Researcher: The target is a DUF2087 domain-containing protein from Bacillota.

Target sequence: MDKRYVATMEEQEKVLRTFFKKGADGPIETFPSKEKRKLIILQHIITRFDQTKNYTEKEVNDVLKRIYRDFAIIRRYLIDYGFMKRNKDGSKYWVNV

Starting minibinder: MNPKVKYAEVENGKVSFEFDLPVTILSYEVKYLEDEKIYIVRGIFLYEGEEIPFLLFVDEDAEVLALFIVEDGKWVYVAQ

Computed backbone of the complex, before any changes:
């Protein structure tokens, strides 16, 4: 295994273990303030969405509320940071791949 | 693949950047998040015949915060 690849996995794993204390499929109680940590967590969160599906806002919220109590801020971050897109009137959301 | 950002610079709200791989940047756009004070470069590069979407995050000091690329249809974190 390439040493760079091993270091990447370890750094990412450390952040995920720190915040997803009940496992990678579970919730978080806090959301980090440092941007690098936020980005790693958001990238993990986007993997819980089906990249082939168009979501309503309610469907997005249903996924996110299992992760974090203030799910509206996570939804905003996913859009603002470019992991997810939505149309103008907010009737459709999709993974930005 | 594991592209590294070879060079990044922020000047007058514009982001200049290069990867250490022989890629062709097909398109990109830059967004600034004022409250977070970060720049987001979203684009597509061509490498060995494959179009690869990327997200590059840079702070106001031109420090690379993160790079993500799409591999097998999924965003992947790329260590810098």
């Amino acid at each position: 295994m390439d040493k760079r690849y091993v270091a990447t996995m370890e750094e990412q794993e450390k952040v995920l273990r720190t915040f997803f204390k009940k496992g990678a499929d579970g919730p978080i109680e806090t959301f980090p303030s440092k941007e690098k940590r936020k980005l790693i967590i958001l990238q993990h969160i986007i993997t819980r969405f089906d990249q082939t599906k168009n979501y309503t806002e309610k469907e997005v919220n249903d996924v996110l509320k299992r992760i974090y109590r203030d799910f509206a801020i996570i939804r905003r971050y996913l859009i603002d940071y470019g992991f997810m897109k939505r149309n103008k009137d907010g009737s459709k959301y999709w993974v930005n791949v | 693949m594991n592209p590294k950002v070879k060079y990044a610079e922020v000047e007058n709200g514009k982001v200049s950047f290069e990867f250490d791989l022989p890629v062709t940047i097909l398109s990109y756009e830059v967004k600034y998040l004022e409250d977070e004070k970060i720049y987001i470069v979203r684009g597509i590069f061509l490498y060995e015949g494959e179009e690869i979407p990327f997200l590059l995050f840079v702070d106001e000091d031109a420090e690379v915060l993160a790079l993500f690329i799409v591999e097998d249809g999924k965003w992947v974190y790329v260590a810098q």

Modeller: All structures and binding outcomes here are computed rather than measured.

Researcher: What does I38Y, in the binder's fourth strand, do in the first trial?

Modeller: Predicted binding is much weaker. Binder Ile38 rests against target Glu35 and Tyr81, and with tyrosine there the complex cannot be placed reliably. The larger ring probably does not fit the space that isoleucine fills.

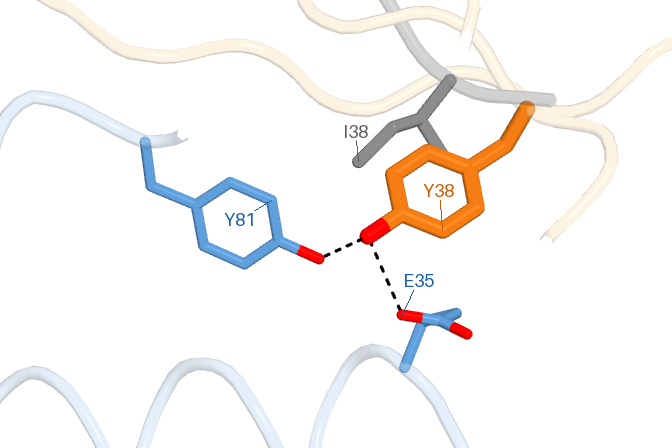
I38Y near target Glu35 and Tyr81, with the old side chain gray, the new one orange and target residues blue. The close-ups each come from a single predicted structure, whose polar contacts are dashed; the text counts only contacts that most of the models share.

Researcher: And E36F, in a nearby binder loop?

Modeller: It is computed to be unfavorable. Binder Glu36 lies against target Glu35 and forms a salt bridge with target Arg76. Phenylalanine offers no polar group to these neighbours, but the variant has no dependable pose, so the cause is uncertain.

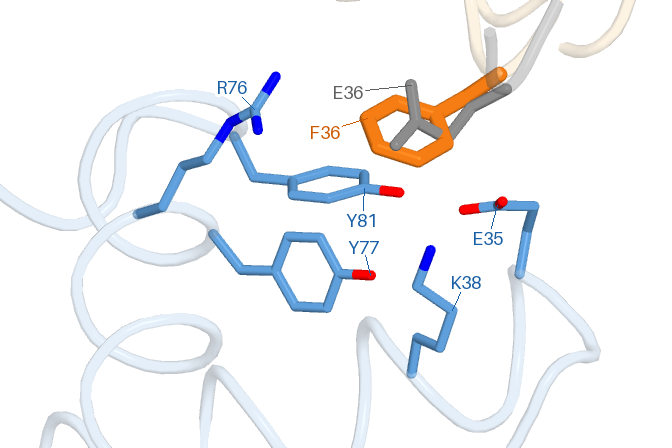
E36F beside target Glu35, Arg76 and Tyr81.

Researcher: What about F57M, in strand five?

Modeller: Predicted binding is greatly reduced. Binder Phe57 meets target Leu39 and Tyr81, while the methionine variant has no clear binding mode. A flexible chain may cover this hydrophobic patch less well than a flat ring.

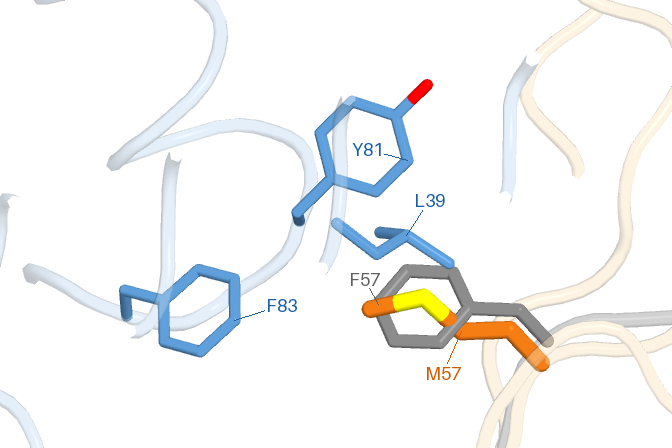
F57M with target Leu39, Tyr81 and Phe83.

Researcher: How does the loop mutation G73A fare?

Modeller: Predicted binding is stronger, and this becomes the working design. Glycine and alanine both make a backbone hydrogen bond to target Gln51, so that contact does not explain the gain. Alanine may help by restricting the loop's flexibility.

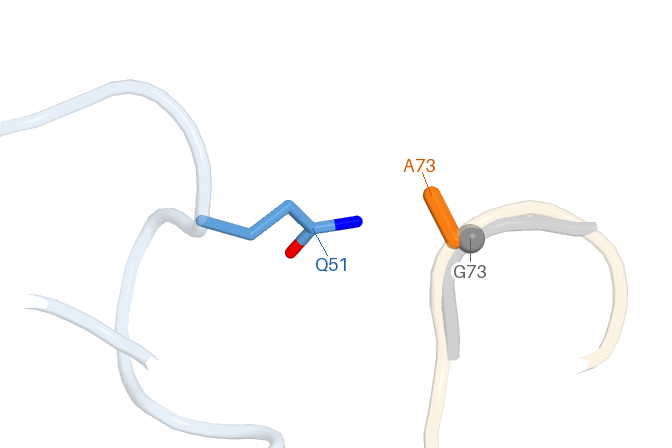
G73A next to target Gln51.

Researcher: On that background, what does E36Q do?

Modeller: Predicted binding is essentially unchanged, so glutamate stays. In the working design, Glu36 touches target Glu35 and Tyr81, without the earlier salt bridge. Glutamine keeps only the Glu35 contact, and other contacts are traded elsewhere. The negative charge appears dispensable here.

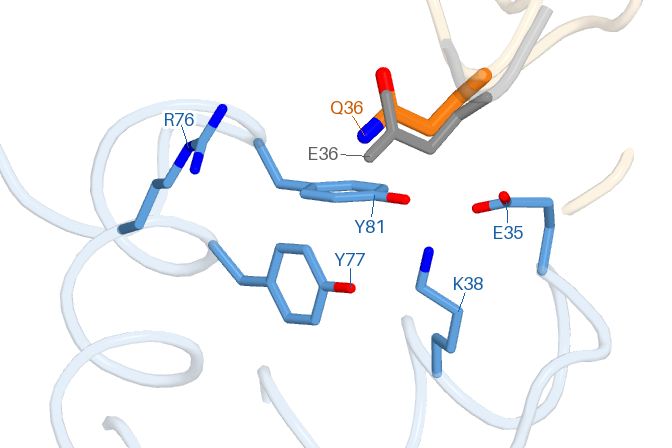
E36Q among target Glu35, Arg76 and Tyr81.

Researcher: What happens with F57H/K74R?

Modeller: The pair is computed to be strongly unfavorable, and no reliable pose emerges. Binder Phe57 sits against target Leu39, Tyr81 and Phe83, whereas binder Lys74, in strand seven, only grazes target Gln51. A polar histidine in the hydrophobic patch is the likelier cause, though this trial does not separate the mutations.

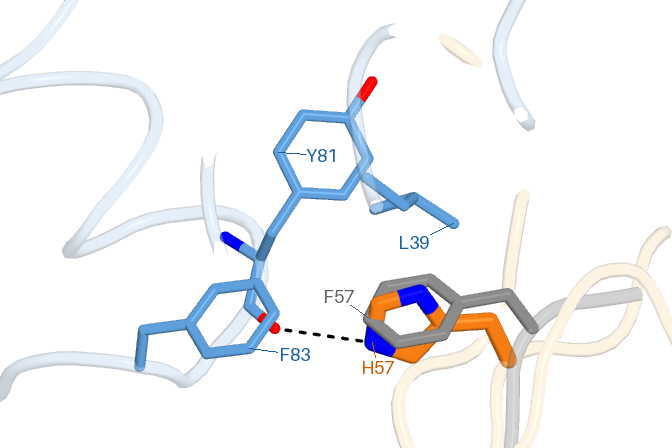
F57H facing target Leu39, Tyr81 and Phe83.

Researcher: And L65D, in strand six?

Modeller: Predicted binding is far weaker. Either side chain only brushes target Glu35, Lys36 and Leu39. However, binder Trp75 loses its packing against target Phe83 and Asn96, and binder Glu36 ends up near the like charge of target Asp80. Aspartate is poorly suited to strands and costly to shield from water, so it may disturb the wider binding face.

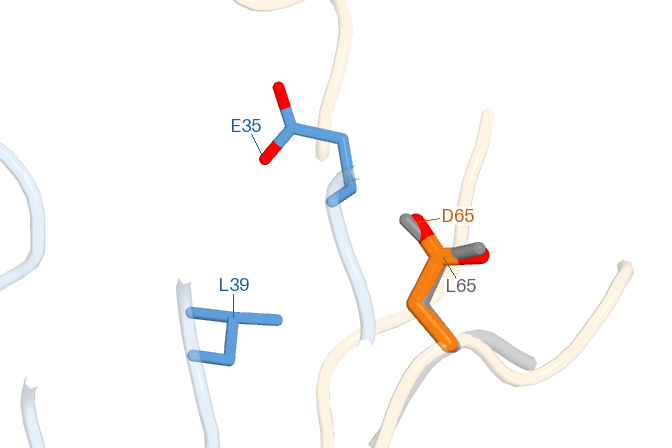
L65D near target Glu35 and Leu39.

Researcher: What about R42L/F68W, in strands four and six?

Modeller: Predicted binding is sharply reduced. Binder Arg42 has only marginal contact with target Asn96, but binder Phe68 nestles among target Leu39, Gln43 and Phe83. Tryptophan may be too bulky there, although with two mutations and no trustworthy pose, neither can be singled out.

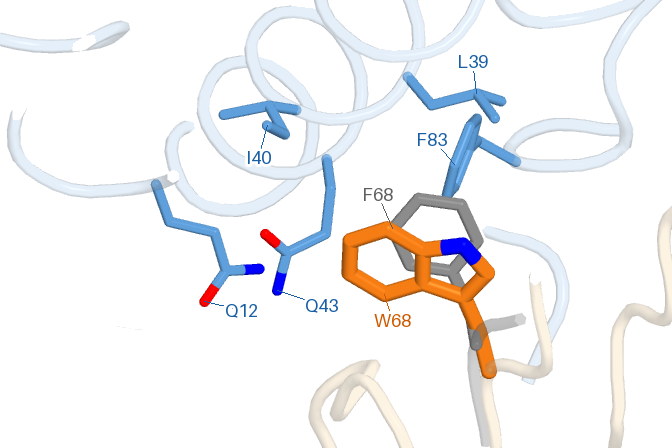
F68W among target Leu39, Gln43 and Phe83.

Researcher: How does E36V/Y77Q compare with the working design?

Modeller: Its predicted binding is weaker. Binder Val36 keeps the contact with target Glu35 but not Tyr81. Binder Tyr77, in strand seven, lies against target Thr8, Gln12 and Ile40 and hydrogen bonds to Glu11, whereas glutamine contacts and bonds to Gln12 alone. Lost coverage at either site could contribute.

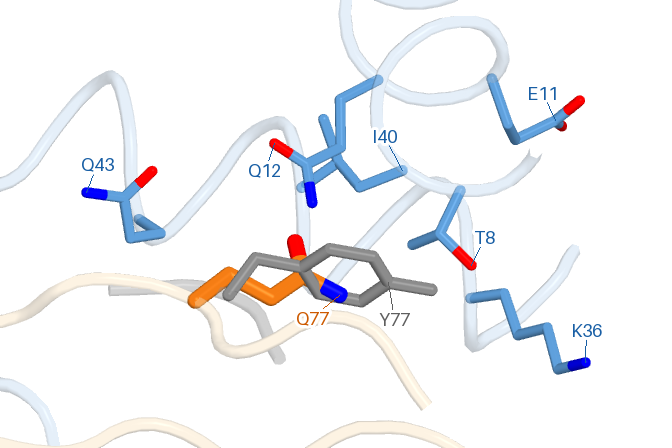
Y77Q with target Thr8, Glu11, Gln12 and Ile40.

Researcher: What does E9R/E36Y do?

Modeller: Predicted binding is improved, and both mutations enter the working design. Binder position 9, in strand one, has no consistent target contact before or after. Binder Tyr36 lies against the target's Tyr77, Asp80 and Tyr81 and hydrogen bonds to Asp80, while binder Lys31 and Leu33 give up their contacts with that aspartate. Binder Arg42 also gains a hydrogen bond to the backbone of target Gly82.

Tyrosine is the more plausible contributor, and its hydroxyl could explain the contrast with phenylalanine. Still, the backgrounds differ, and E9R may act through overall charge.

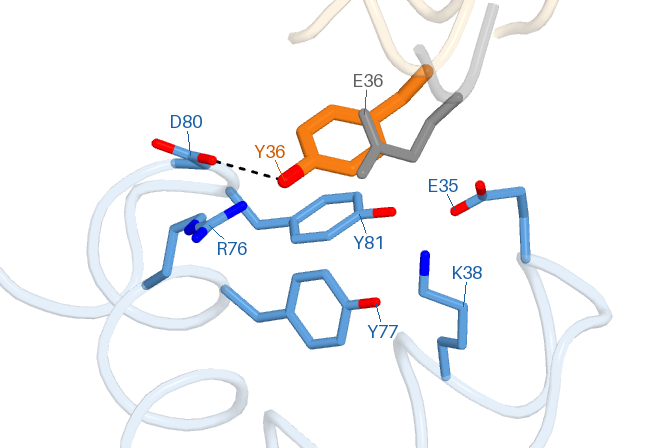
E36Y beside target Tyr77, Asp80 and Tyr81.

Researcher: And L33N/Y77R?

Modeller: That is computed to be highly unfavorable. Binder Leu33, in strand three, leans on target Tyr81, while asparagine just skims target Asp80. Binder Tyr77 covers target Gln12 and Ile40, which arginine hardly reaches. The whole pose shifts, perhaps because two hydrophobic supports disappear together.

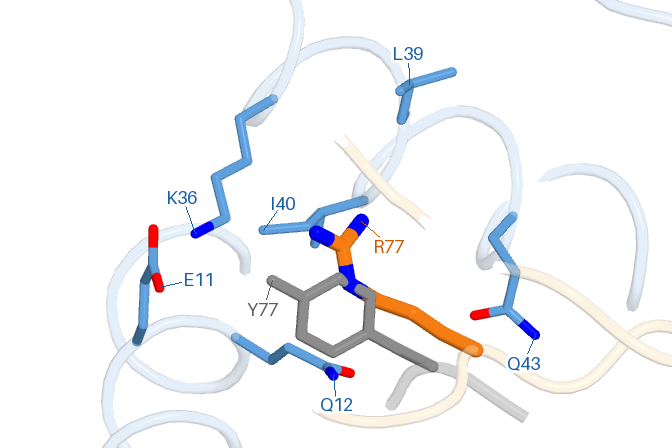
Y77R near target Gln12, Ile40 and Gln43.

Researcher: What is the effect of F68L?

Modeller: Predicted binding is much weaker. The ring that meets target Leu39, Gln43 and Phe83 is gone, and the binder's placement becomes uncertain. Leucine is hydrophobic too, so the site seems to depend on phenylalanine's size and shape.

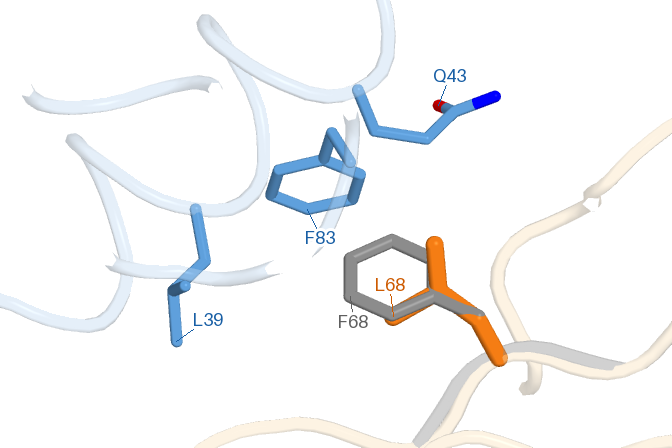
F68L overlaid on the earlier design's pose, with target Leu39, Gln43 and Phe83.

Researcher: What about N2T, near the binder's amino terminus?

Modeller: Predicted binding stays about the same, and the mutation is not kept. Asparagine has no lasting target contact, and threonine only grazes target Arg4 and Tyr5. Some contacts change elsewhere, but this loop position seems peripheral.

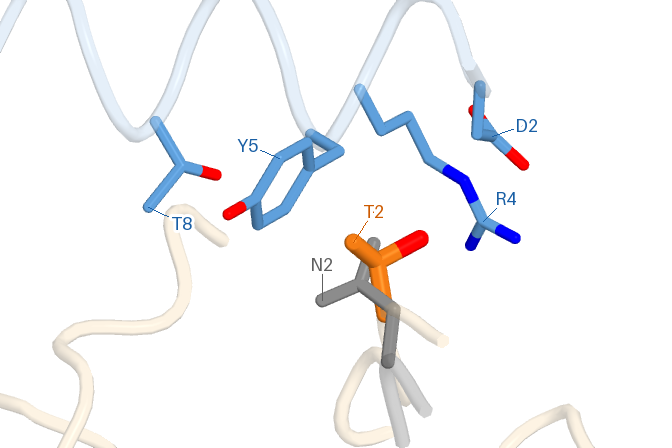
N2T near target Arg4 and Tyr5.

Researcher: How does Y77R fare alone?

Modeller: Predicted binding is reduced. Arginine forms a salt bridge with target Glu11 and still meets Ile40, but loses tyrosine's contact with Gln12. The charge pair apparently does not make up for the ring. The loss is smaller than with L33N/Y77R, suggesting that L33N adds a cost in that pair.

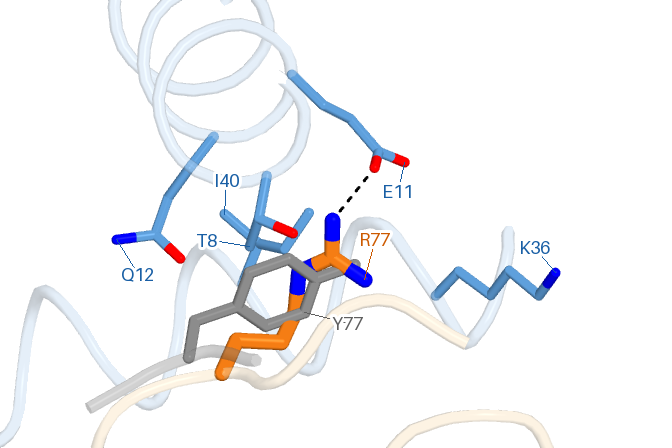
Y77R with target Glu11, Gln12 and Ile40.

Researcher: And P53K, in strand five?

Modeller: It is computed to be favorable and joins the working design. Proline makes no regular target contact, and lysine only brushes target Val97, so the contacts explain little. Replacing proline restores a backbone amide hydrogen and may steady the strand that carries binder Leu55 and Phe57.

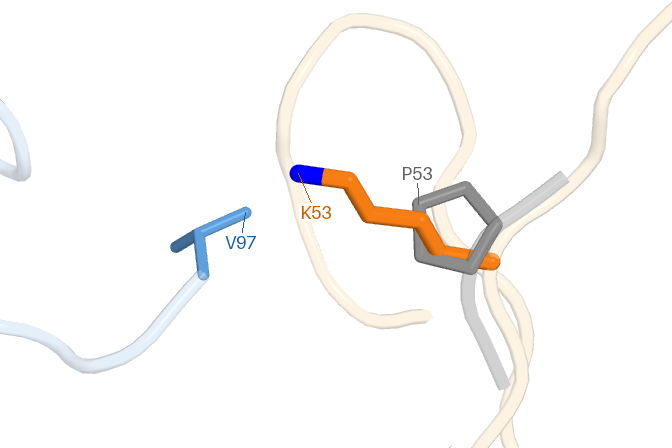
P53K next to target Val97.

Researcher: What does A73M do?

Modeller: Predicted binding is effectively unchanged, so alanine remains. The backbone hydrogen bond to target Gln51 gives way to light contact with Gln51 and Val97, while binder Lys74 settles against Gln51. These changes may offset one another.

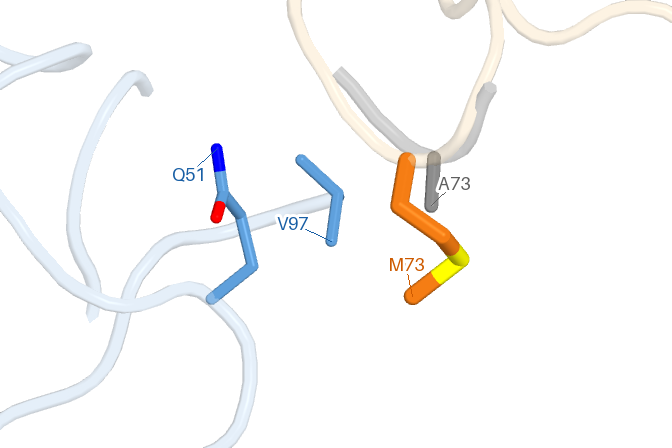
A73M with target Gln51 and Val97.

Researcher: And Y77T?

Modeller: Predicted binding is weaker. Threonine makes a backbone hydrogen bond to target Thr8 but loses tyrosine's packing against target Gln12 and Ile40. Binder Leu55 also parts from target Phe83. As with glutamine and arginine, the replacement seems to cover these helices less well than the ring.

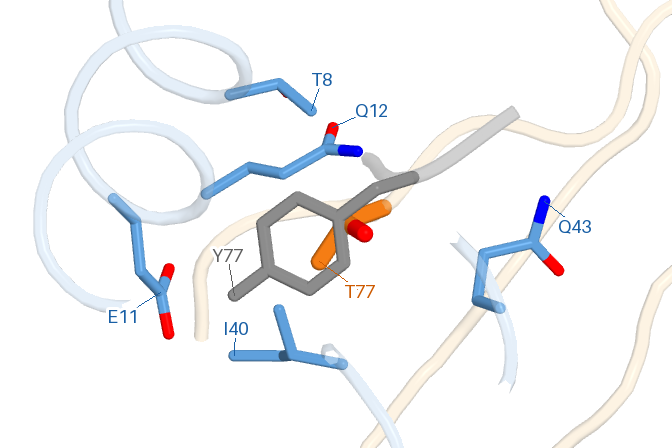
Y77T near target Thr8, Gln12 and Ile40.

Researcher: Which design ranks highest overall?

Modeller: The one carrying E9R/E36Y/P53K/G73A, whose predicted binding is much stronger than the starting design's and whose interface is modelled with confidence.

Final sequence: MNPKVKYARVENGKVSFEFDLPVTILSYEVKYLEDYKIYIVRGIFLYEGEEIKFLLFVDEDAEVLALFIVEDAKWVYVAQ

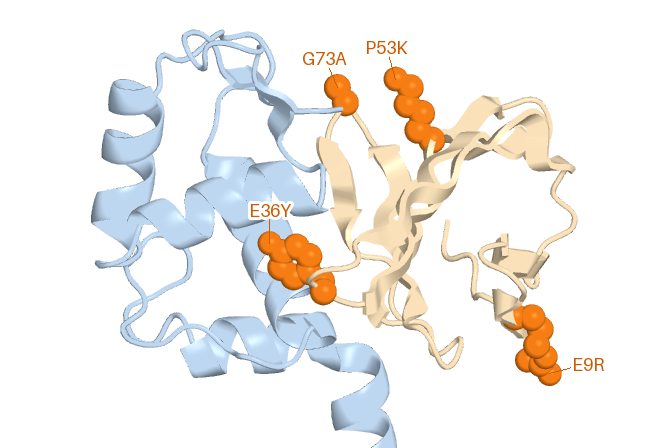
The final complex, with the target pale blue, the binder pale orange and side chains that differ from the start as orange spheres.

Researcher: What does this target want from a binder?

Modeller: The predictions favor a closely fitted hydrophobic sheet over target Leu39, Tyr81 and Phe83. That means phenylalanine at binder positions 57 and 68 and isoleucine at 38, with leucines at 33 and 65. Around this centre, they favor binder Tyr77 against target Gln12 and Ile40, and probably binder Tyr36, which combines ring packing with a hydrogen bond to target Asp80. Binder Trp75 bonds to target Gln43 and Asn96, and binder Asp35 pairs with target Arg76, though no trial varies either.

Alanine over glycine at binder position 73 and lysine over proline at 53 are also favored, possibly for backbone stability. The predictions argue against replacing the central phenylalanines or binder Tyr77, putting a bulky ring at 38, or placing aspartate at 65.